The target is bacterial CutA: METDYTVVFVTASSRLEAEKIAQVLVEEKLAACVSLMPIHSIYTWESKLCRADEWQLIIKTDLRKFEPLTIRVKQLHSYEVPEVIALPIVNGLVSYLDWIAAQTQTL

The starting nanobody, with both chains numbered sequentially: QVQLVESGGGLVQAGGSLRLSCAASGFTNFNGISYWYRQAPGKEREWVAAILEKLGLTEYADSVKGRFTISRDNAKNTVYLQMNSLKPEDTAVYYCYVRDRGAYWGQGTQVTVSA

In silico complex, binder last:
Amino acid sequence: METDYTVVFVTASSRLEAEKIAQVLVEEKLAACVSLMPIHSIYTWESKLCRADEWQLIIKTDLRKFEPLTIRVKQLHSYEVPEVIALPIVNGLVSYLDWIAAQTQTL
Amino acid sequence: QVQLVESGGGLVQAGGSLRLSCAASGFTNFNGISYWYRQAPGKEREWVAAILEKLGLTEYADSVKGRFTISRDNAKNTVYLQMNSLKPEDTAVYYCYVRDRGAYWGQGTQVTVSA
Repeated sequence: METDYTVVFVTASSRLEAEKIAQVLVEEKLAACVSLMPIHSIYTWESKLCRADEWQLIIKTDLRKFEPLTIRVKQLHSYEVPEVIALPIVNGLVSYLDWIAAQTQTL
Repeated sequence: QVQLVESGGGLVQAGGSLRLSCAASGFTNFNGISYWYRQAPGKEREWVAAILEKLGLTEYADSVKGRFTISRDNAKNTVYLQMNSLKPEDTAVYYCYVRDRGAYWGQGTQVTVSA
């Protein structure tokens, strides 16, 4: 890992849920930015092949925020086992990474 | 096995009220997003209301705002739709839908609003 920053993926079943989770994470300084995009998912659930329109949250934050972010997402999410996975940011524009740090600091 | 069973439909005069119920069974945790949809004869199924239980949020279609209220009783695993000031255009089959990792539909209950 080259930086202290991460992209976290979370998937929600509705736009309203995704937007509310995103808002909470940014307001509580657990994320600097959350981007949302519609996705189509294919997966197995209860031994059935499922196809669903979902919403992907793409969360930019400090890796040190991952644990409290996960706890908060579990509290807010309608899925019993939500997708919450972290991908390392190996490199980035320095001013952007500095901005992530500024947005996730609490005093 | 997950089941959703709607009840409370019937015939009512315009301006009247009905309360629909959707009893859910077979869920390990009933935390999914609950919806009401409706389908009038010859029309596509349309969204009516949603309740996002864990977020404490409700949403309504513009056509029912101020007249309909979605609620949930977690002790009974039951979702309700209180329909007030009913109009003939509210006539439809009303469906309960629950979304978590799965997608579950009830069989529907008929609501008929006479002039």

All structures and binding outcomes here are predicted by computation, and none has been measured.

The first variant, L52Y in CDR2, ranks better than the starting design and becomes the incumbent. Leu52 rests against the target's helical residues Leu16 and Glu17. Tyrosine keeps that packing and adds a hydrogen bond to target Ser14, while binder Ile33 gains contact with target Ser78. A ring with a polar tip plausibly suits this mix of nonpolar and polar surface.

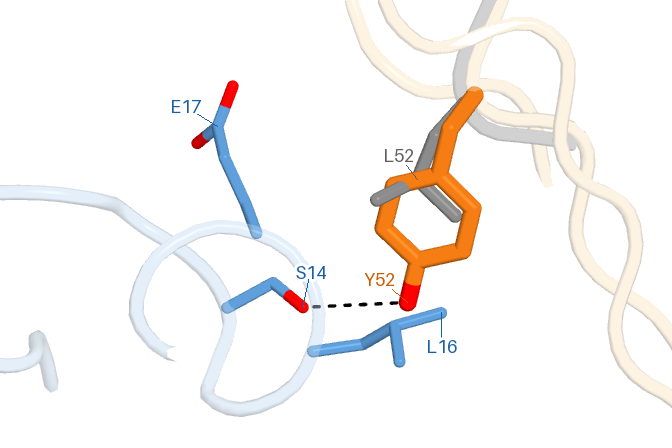
L52Y, with the old side chain in gray, the new one in orange, and target Ser14, Leu16 and Glu17 in blue. Here and below, any dashes link polar atoms that lie close in one sampled model; the text counts only contacts that most of the models share.

With R101Q in CDR3, predicted binding is weaker. Arg101 lies against target Trp45 and Tyr79, hydrogen-bonds through its backbone to target Tyr43, and bonds to the backbone of target Val81. Glutamine preserves these contacts and also reaches the backbone of target Glu80. The cost may lie elsewhere: binder Ile33, Tyr52 and Lys54 each lose some packing, although the latter two gain hydrogen bonds.

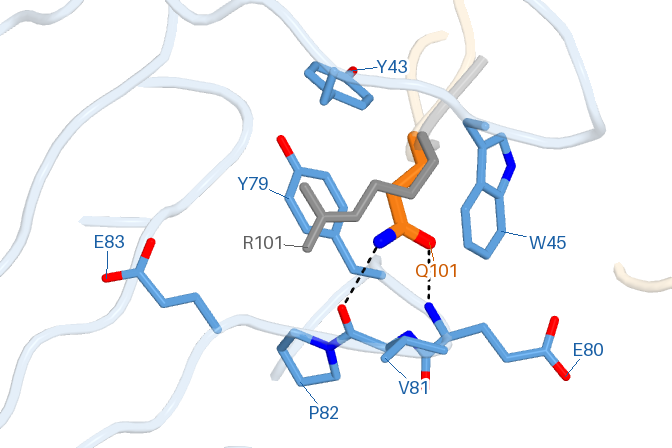
R101Q among target Tyr43, Trp45, Tyr79, Glu80 and Val81.

R101N also ranks worse than the incumbent. Asparagine makes much the same contacts as glutamine, and binder Tyr35 now meets target Ser13 and Ser14. However, binder Asn29 loses its bond to target Glu80, and Tyr52 lets go of target Leu16 and Glu17. With both amides, a locally tolerable edit seems to disturb other loops.

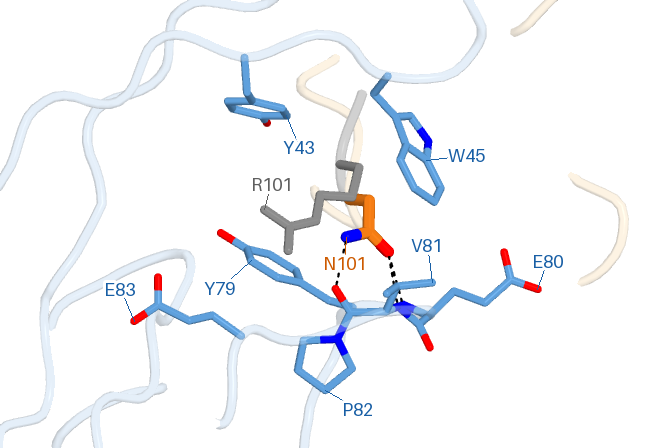
R101N with target Tyr43, Trp45, Tyr79, Glu80 and Val81.

R99Q, also in CDR3, is far less likely to bind, by the model. Arg99 touches target Ser13, hydrogen-bonds to target Tyr79 and forms a salt bridge with target Glu54. With glutamine, the nanobody cannot be placed reliably on CutA. The shorter, neutral side chain cannot form that salt bridge, which may explain the drop.

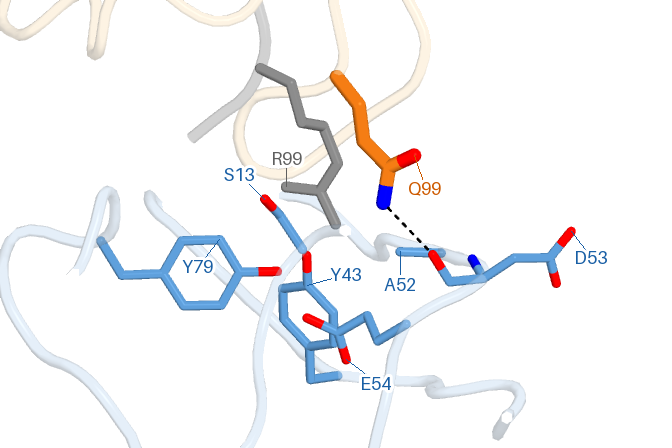
R99Q near target Ser13, Tyr43, Glu54 and Tyr79.

Y52V ranks far worse, and no dependable complex emerges. Valine lacks the hydroxyl of Tyr52 and is shorter than even the original leucine. It probably can neither bond to target Ser14 nor cover target Leu16 and Glu17.

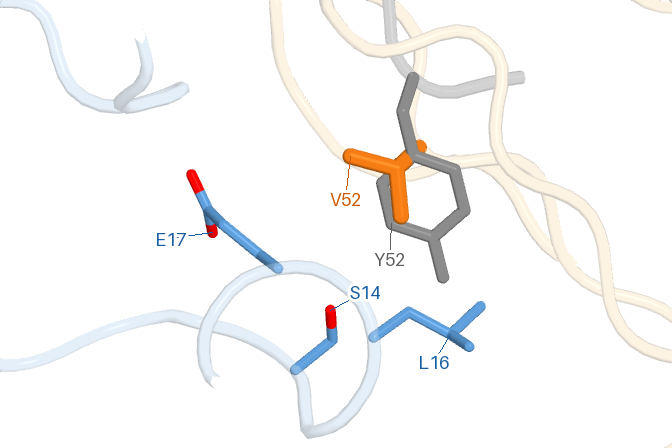
Y52V beside target Ser14, Leu16 and Glu17.

Predicted binding is much weaker for K54I in CDR2. Binder Lys54 hydrogen-bonds to the backbones of target Lys74 and His77 and leans on the histidine, whereas the variant has no convincing docked arrangement. An amino group suits the exposed carbonyls at the end of a helix, and isoleucine's inability to donate to them is a likely cause.

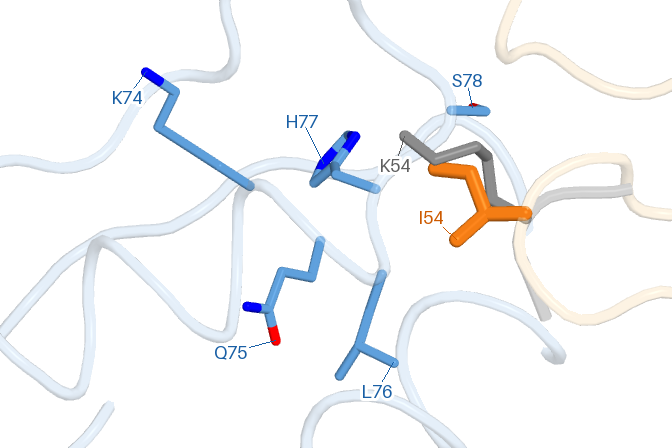
K54I laid onto the earlier design's pose, with target Lys74 through Ser78.

Y104I in CDR3 makes the nanobody much less likely to bind, by the model. Tyr104 hydrogen-bonds to target Glu46, and with isoleucine the binding mode becomes uncertain. The missing hydroxyl may be responsible, though this edit removes the aromatic ring as well.

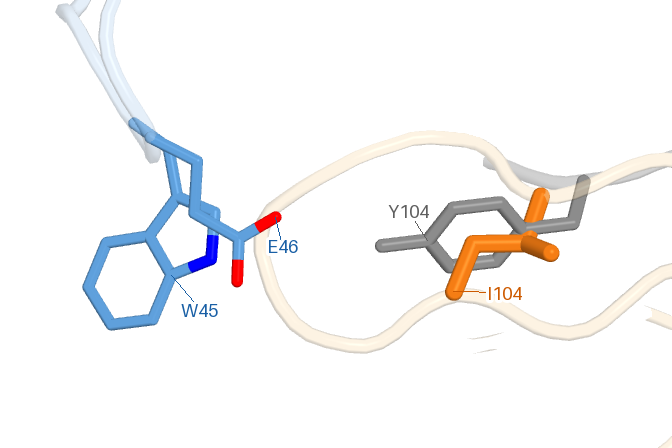
Y104I next to target Trp45 and Glu46.

In CDR1, N29G ranks worse. Asn29 hydrogen-bonds to target Glu80, while glycine makes no lasting contact with CutA. Losing that bond, perhaps along with some loop stiffness, could account for the result.

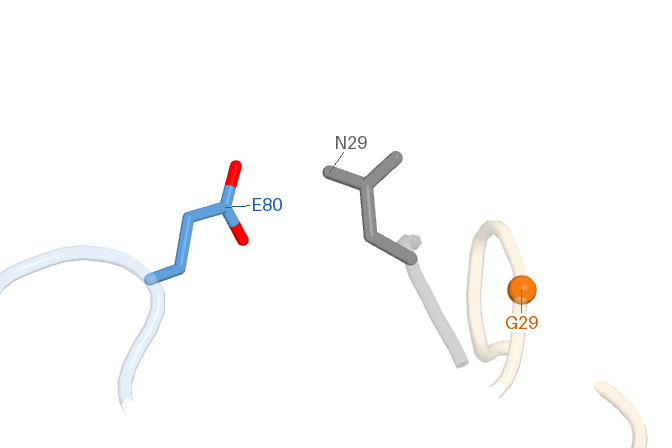
N29G and target Glu80.

D100T in CDR3 gives stronger predicted binding and joins L52Y in the incumbent. Asp100 only grazes target Tyr79, but threonine sits against target Glu80 and hydrogen-bonds to it. A neutral hydroxyl is presumably a better neighbor for glutamate than another negative charge. Elsewhere, binder Lys54 gains packing with target Leu76, and Arg101 gains packing with target Tyr43 while losing its bond to target Val81.

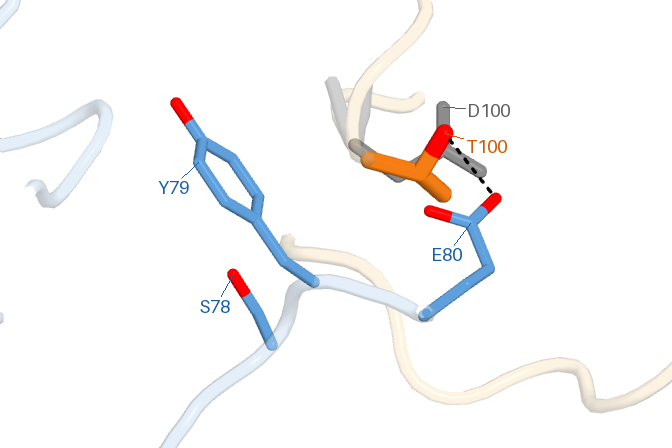
D100T alongside target Ser78, Tyr79 and Glu80.

Against this new incumbent, L57V in CDR2 ranks far worse. Leucine and valine both touch target Leu16, so the contacts do not explain the drop. Even a conservative swap can carry a large predicted cost.

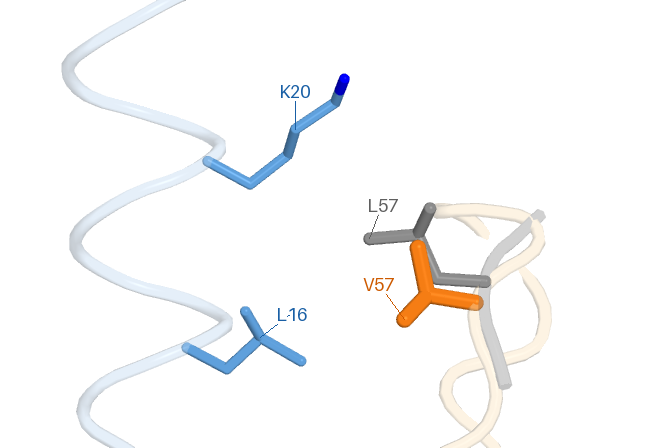
L57V near target Leu16 and Lys20.

R101N, now tried alongside Thr100, leaves predicted binding about the same, and the incumbent stays. In this background Arg101 has a salt bridge with target Glu54. Asparagine gives that up but still lies against target Trp45 and Tyr79, with backbone-mediated bonds to target Tyr43, Glu80 and Val81. The losses in other loops seen earlier do not recur, which suggests that the edit's effect depends on the neighboring residue.

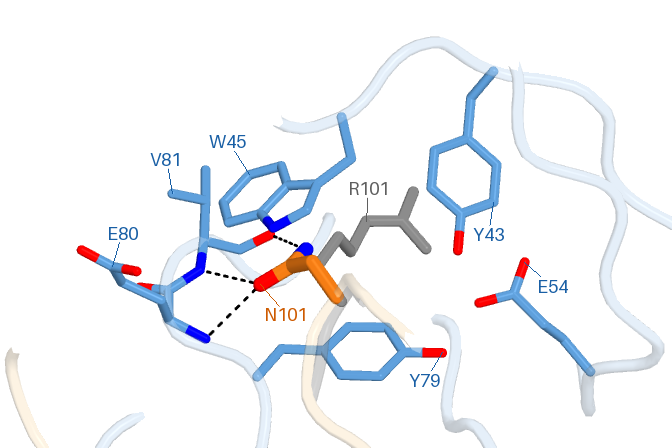
R101N amid target Tyr43, Trp45, Glu54, Tyr79, Glu80 and Val81.

The CDR2 variant E59P ranks about level with the incumbent and is not kept. Proline touches target Leu16 just as Glu59 does, so the charge appears dispensable. Binder Tyr52 gains packing with target Ser14, while Lys54 loses it with target Leu76.

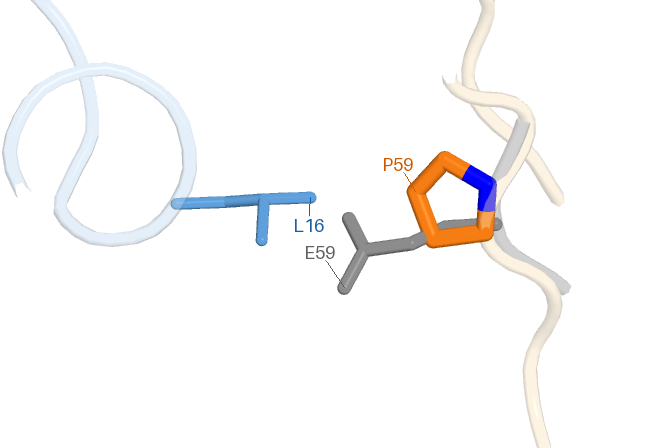
E59P beside target Leu16.

With R99I, predicted binding is far weaker, and the model finds no trustworthy placement. In the incumbent, Arg99 hydrogen-bonds to target Tyr43 and Tyr79 and pairs with target Glu54. A branched hydrocarbon can do none of this, so it seems a poor match for such a polar site.

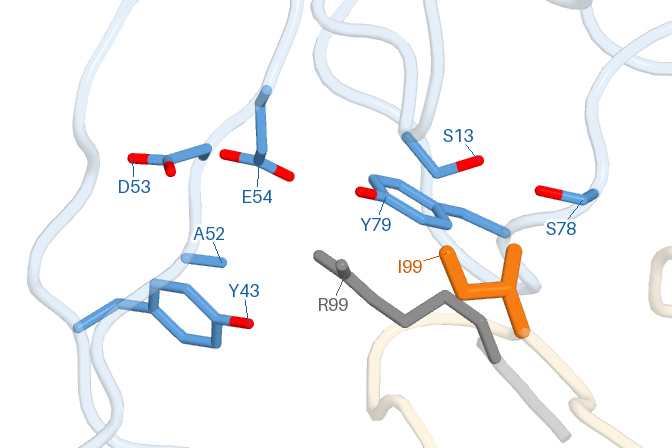
R99I with target Ser13, Tyr43, Glu54 and Tyr79.

E53V in CDR2 is more likely to bind, by the model, and is carried forward with L52Y and D100T. Neither glutamate nor valine at binder position 53 makes a persistent contact with CutA, so the benefit is probably indirect, through loop shape or reduced negative charge. Neighboring Tyr52 gains packing with target Ser14, and Arg101 recovers its bond to the backbone of target Val81 while giving up packing with target Tyr43.

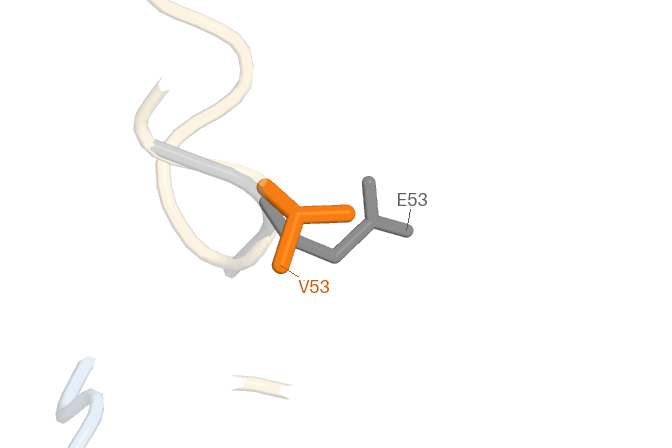
E53V, with no target residue close enough to be drawn.

I33D in CDR1 ranks far worse. Ile33 rests on target Ser78, and with aspartate no credible complex is predicted. The edit replaces a nonpolar contact with a negative charge near target Glu17, so lost packing and repulsion may both contribute.

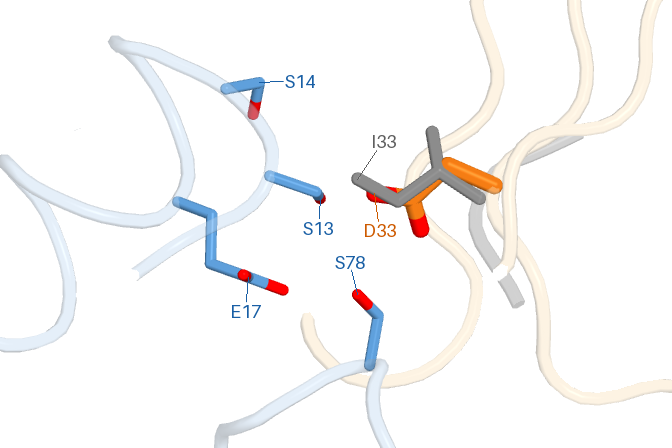
I33D among target Ser13, Ser14, Glu17 and Ser78.

R99Y makes predicted binding much weaker. Tyrosine still touches target Ser13 and Tyr79 and hydrogen-bonds to target Tyr43, but the salt bridge with target Glu54 and the hydrogen bond to Tyr79 are gone. Binder Thr100 and Arg101 also lose their hold on target Glu80. Since amide, aliphatic and aromatic replacements all fare badly, arginine's combination of reach and charge probably matters here.

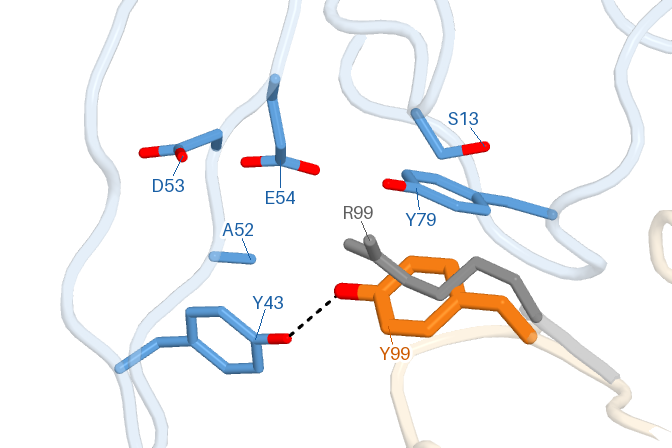
R99Y near target Ser13, Tyr43, Glu54 and Tyr79.

The best design overall is L52Y+E53V+D100T. It ranks far better than the start, and its interface is predicted with moderate confidence.

Its sequence: QVQLVESGGGLVQAGGSLRLSCAASGFTNFNGISYWYRQAPGKEREWVAAIYVKLGLTEYADSVKGRFTISRDNAKNTVYLQMNSLKPEDTAVYYCYVRTRGAYWGQGTQVTVSA

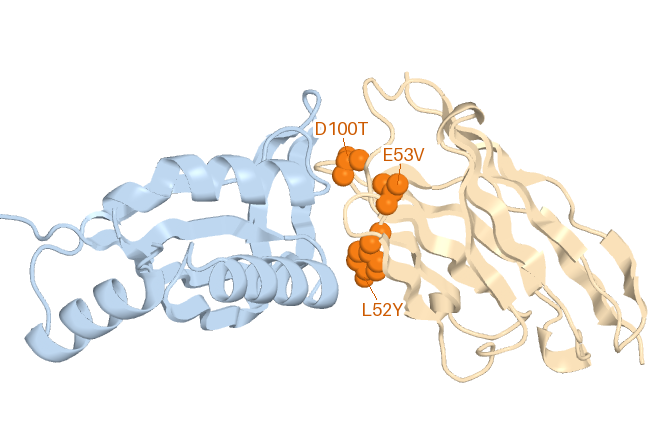
The whole final complex, with the target in pale blue, the binder in pale orange and the side chains that differ from the start as orange spheres.

The predictions favor a binder that holds CutA mainly through CDR2 and CDR3. In CDR2, they favor tyrosine at 52 to span target Ser14, Leu16 and Glu17, and lysine at 54 to bond to the target backbone. Leucines at 55 and 57 supply packing against the target's helices, and valine is preferred to glutamate at 53.

In CDR3, they favor arginine at 99 facing target Glu54, a small neutral hydrogen-bonding residue such as threonine at 100 beside target Glu80, and tyrosine at 104 for target Glu46. Position 101 covers target Trp45 and Tyr79, with asparagine matching arginine only once Thr100 is present, and position 59 tolerates proline. The edits to avoid, by the model, are those that shorten 52 or 57 to valine, remove the positive side chains at 54 or 99, strip the hydrogen-bonding groups from 29 or 104, or put an acid in place of the nonpolar Ile33.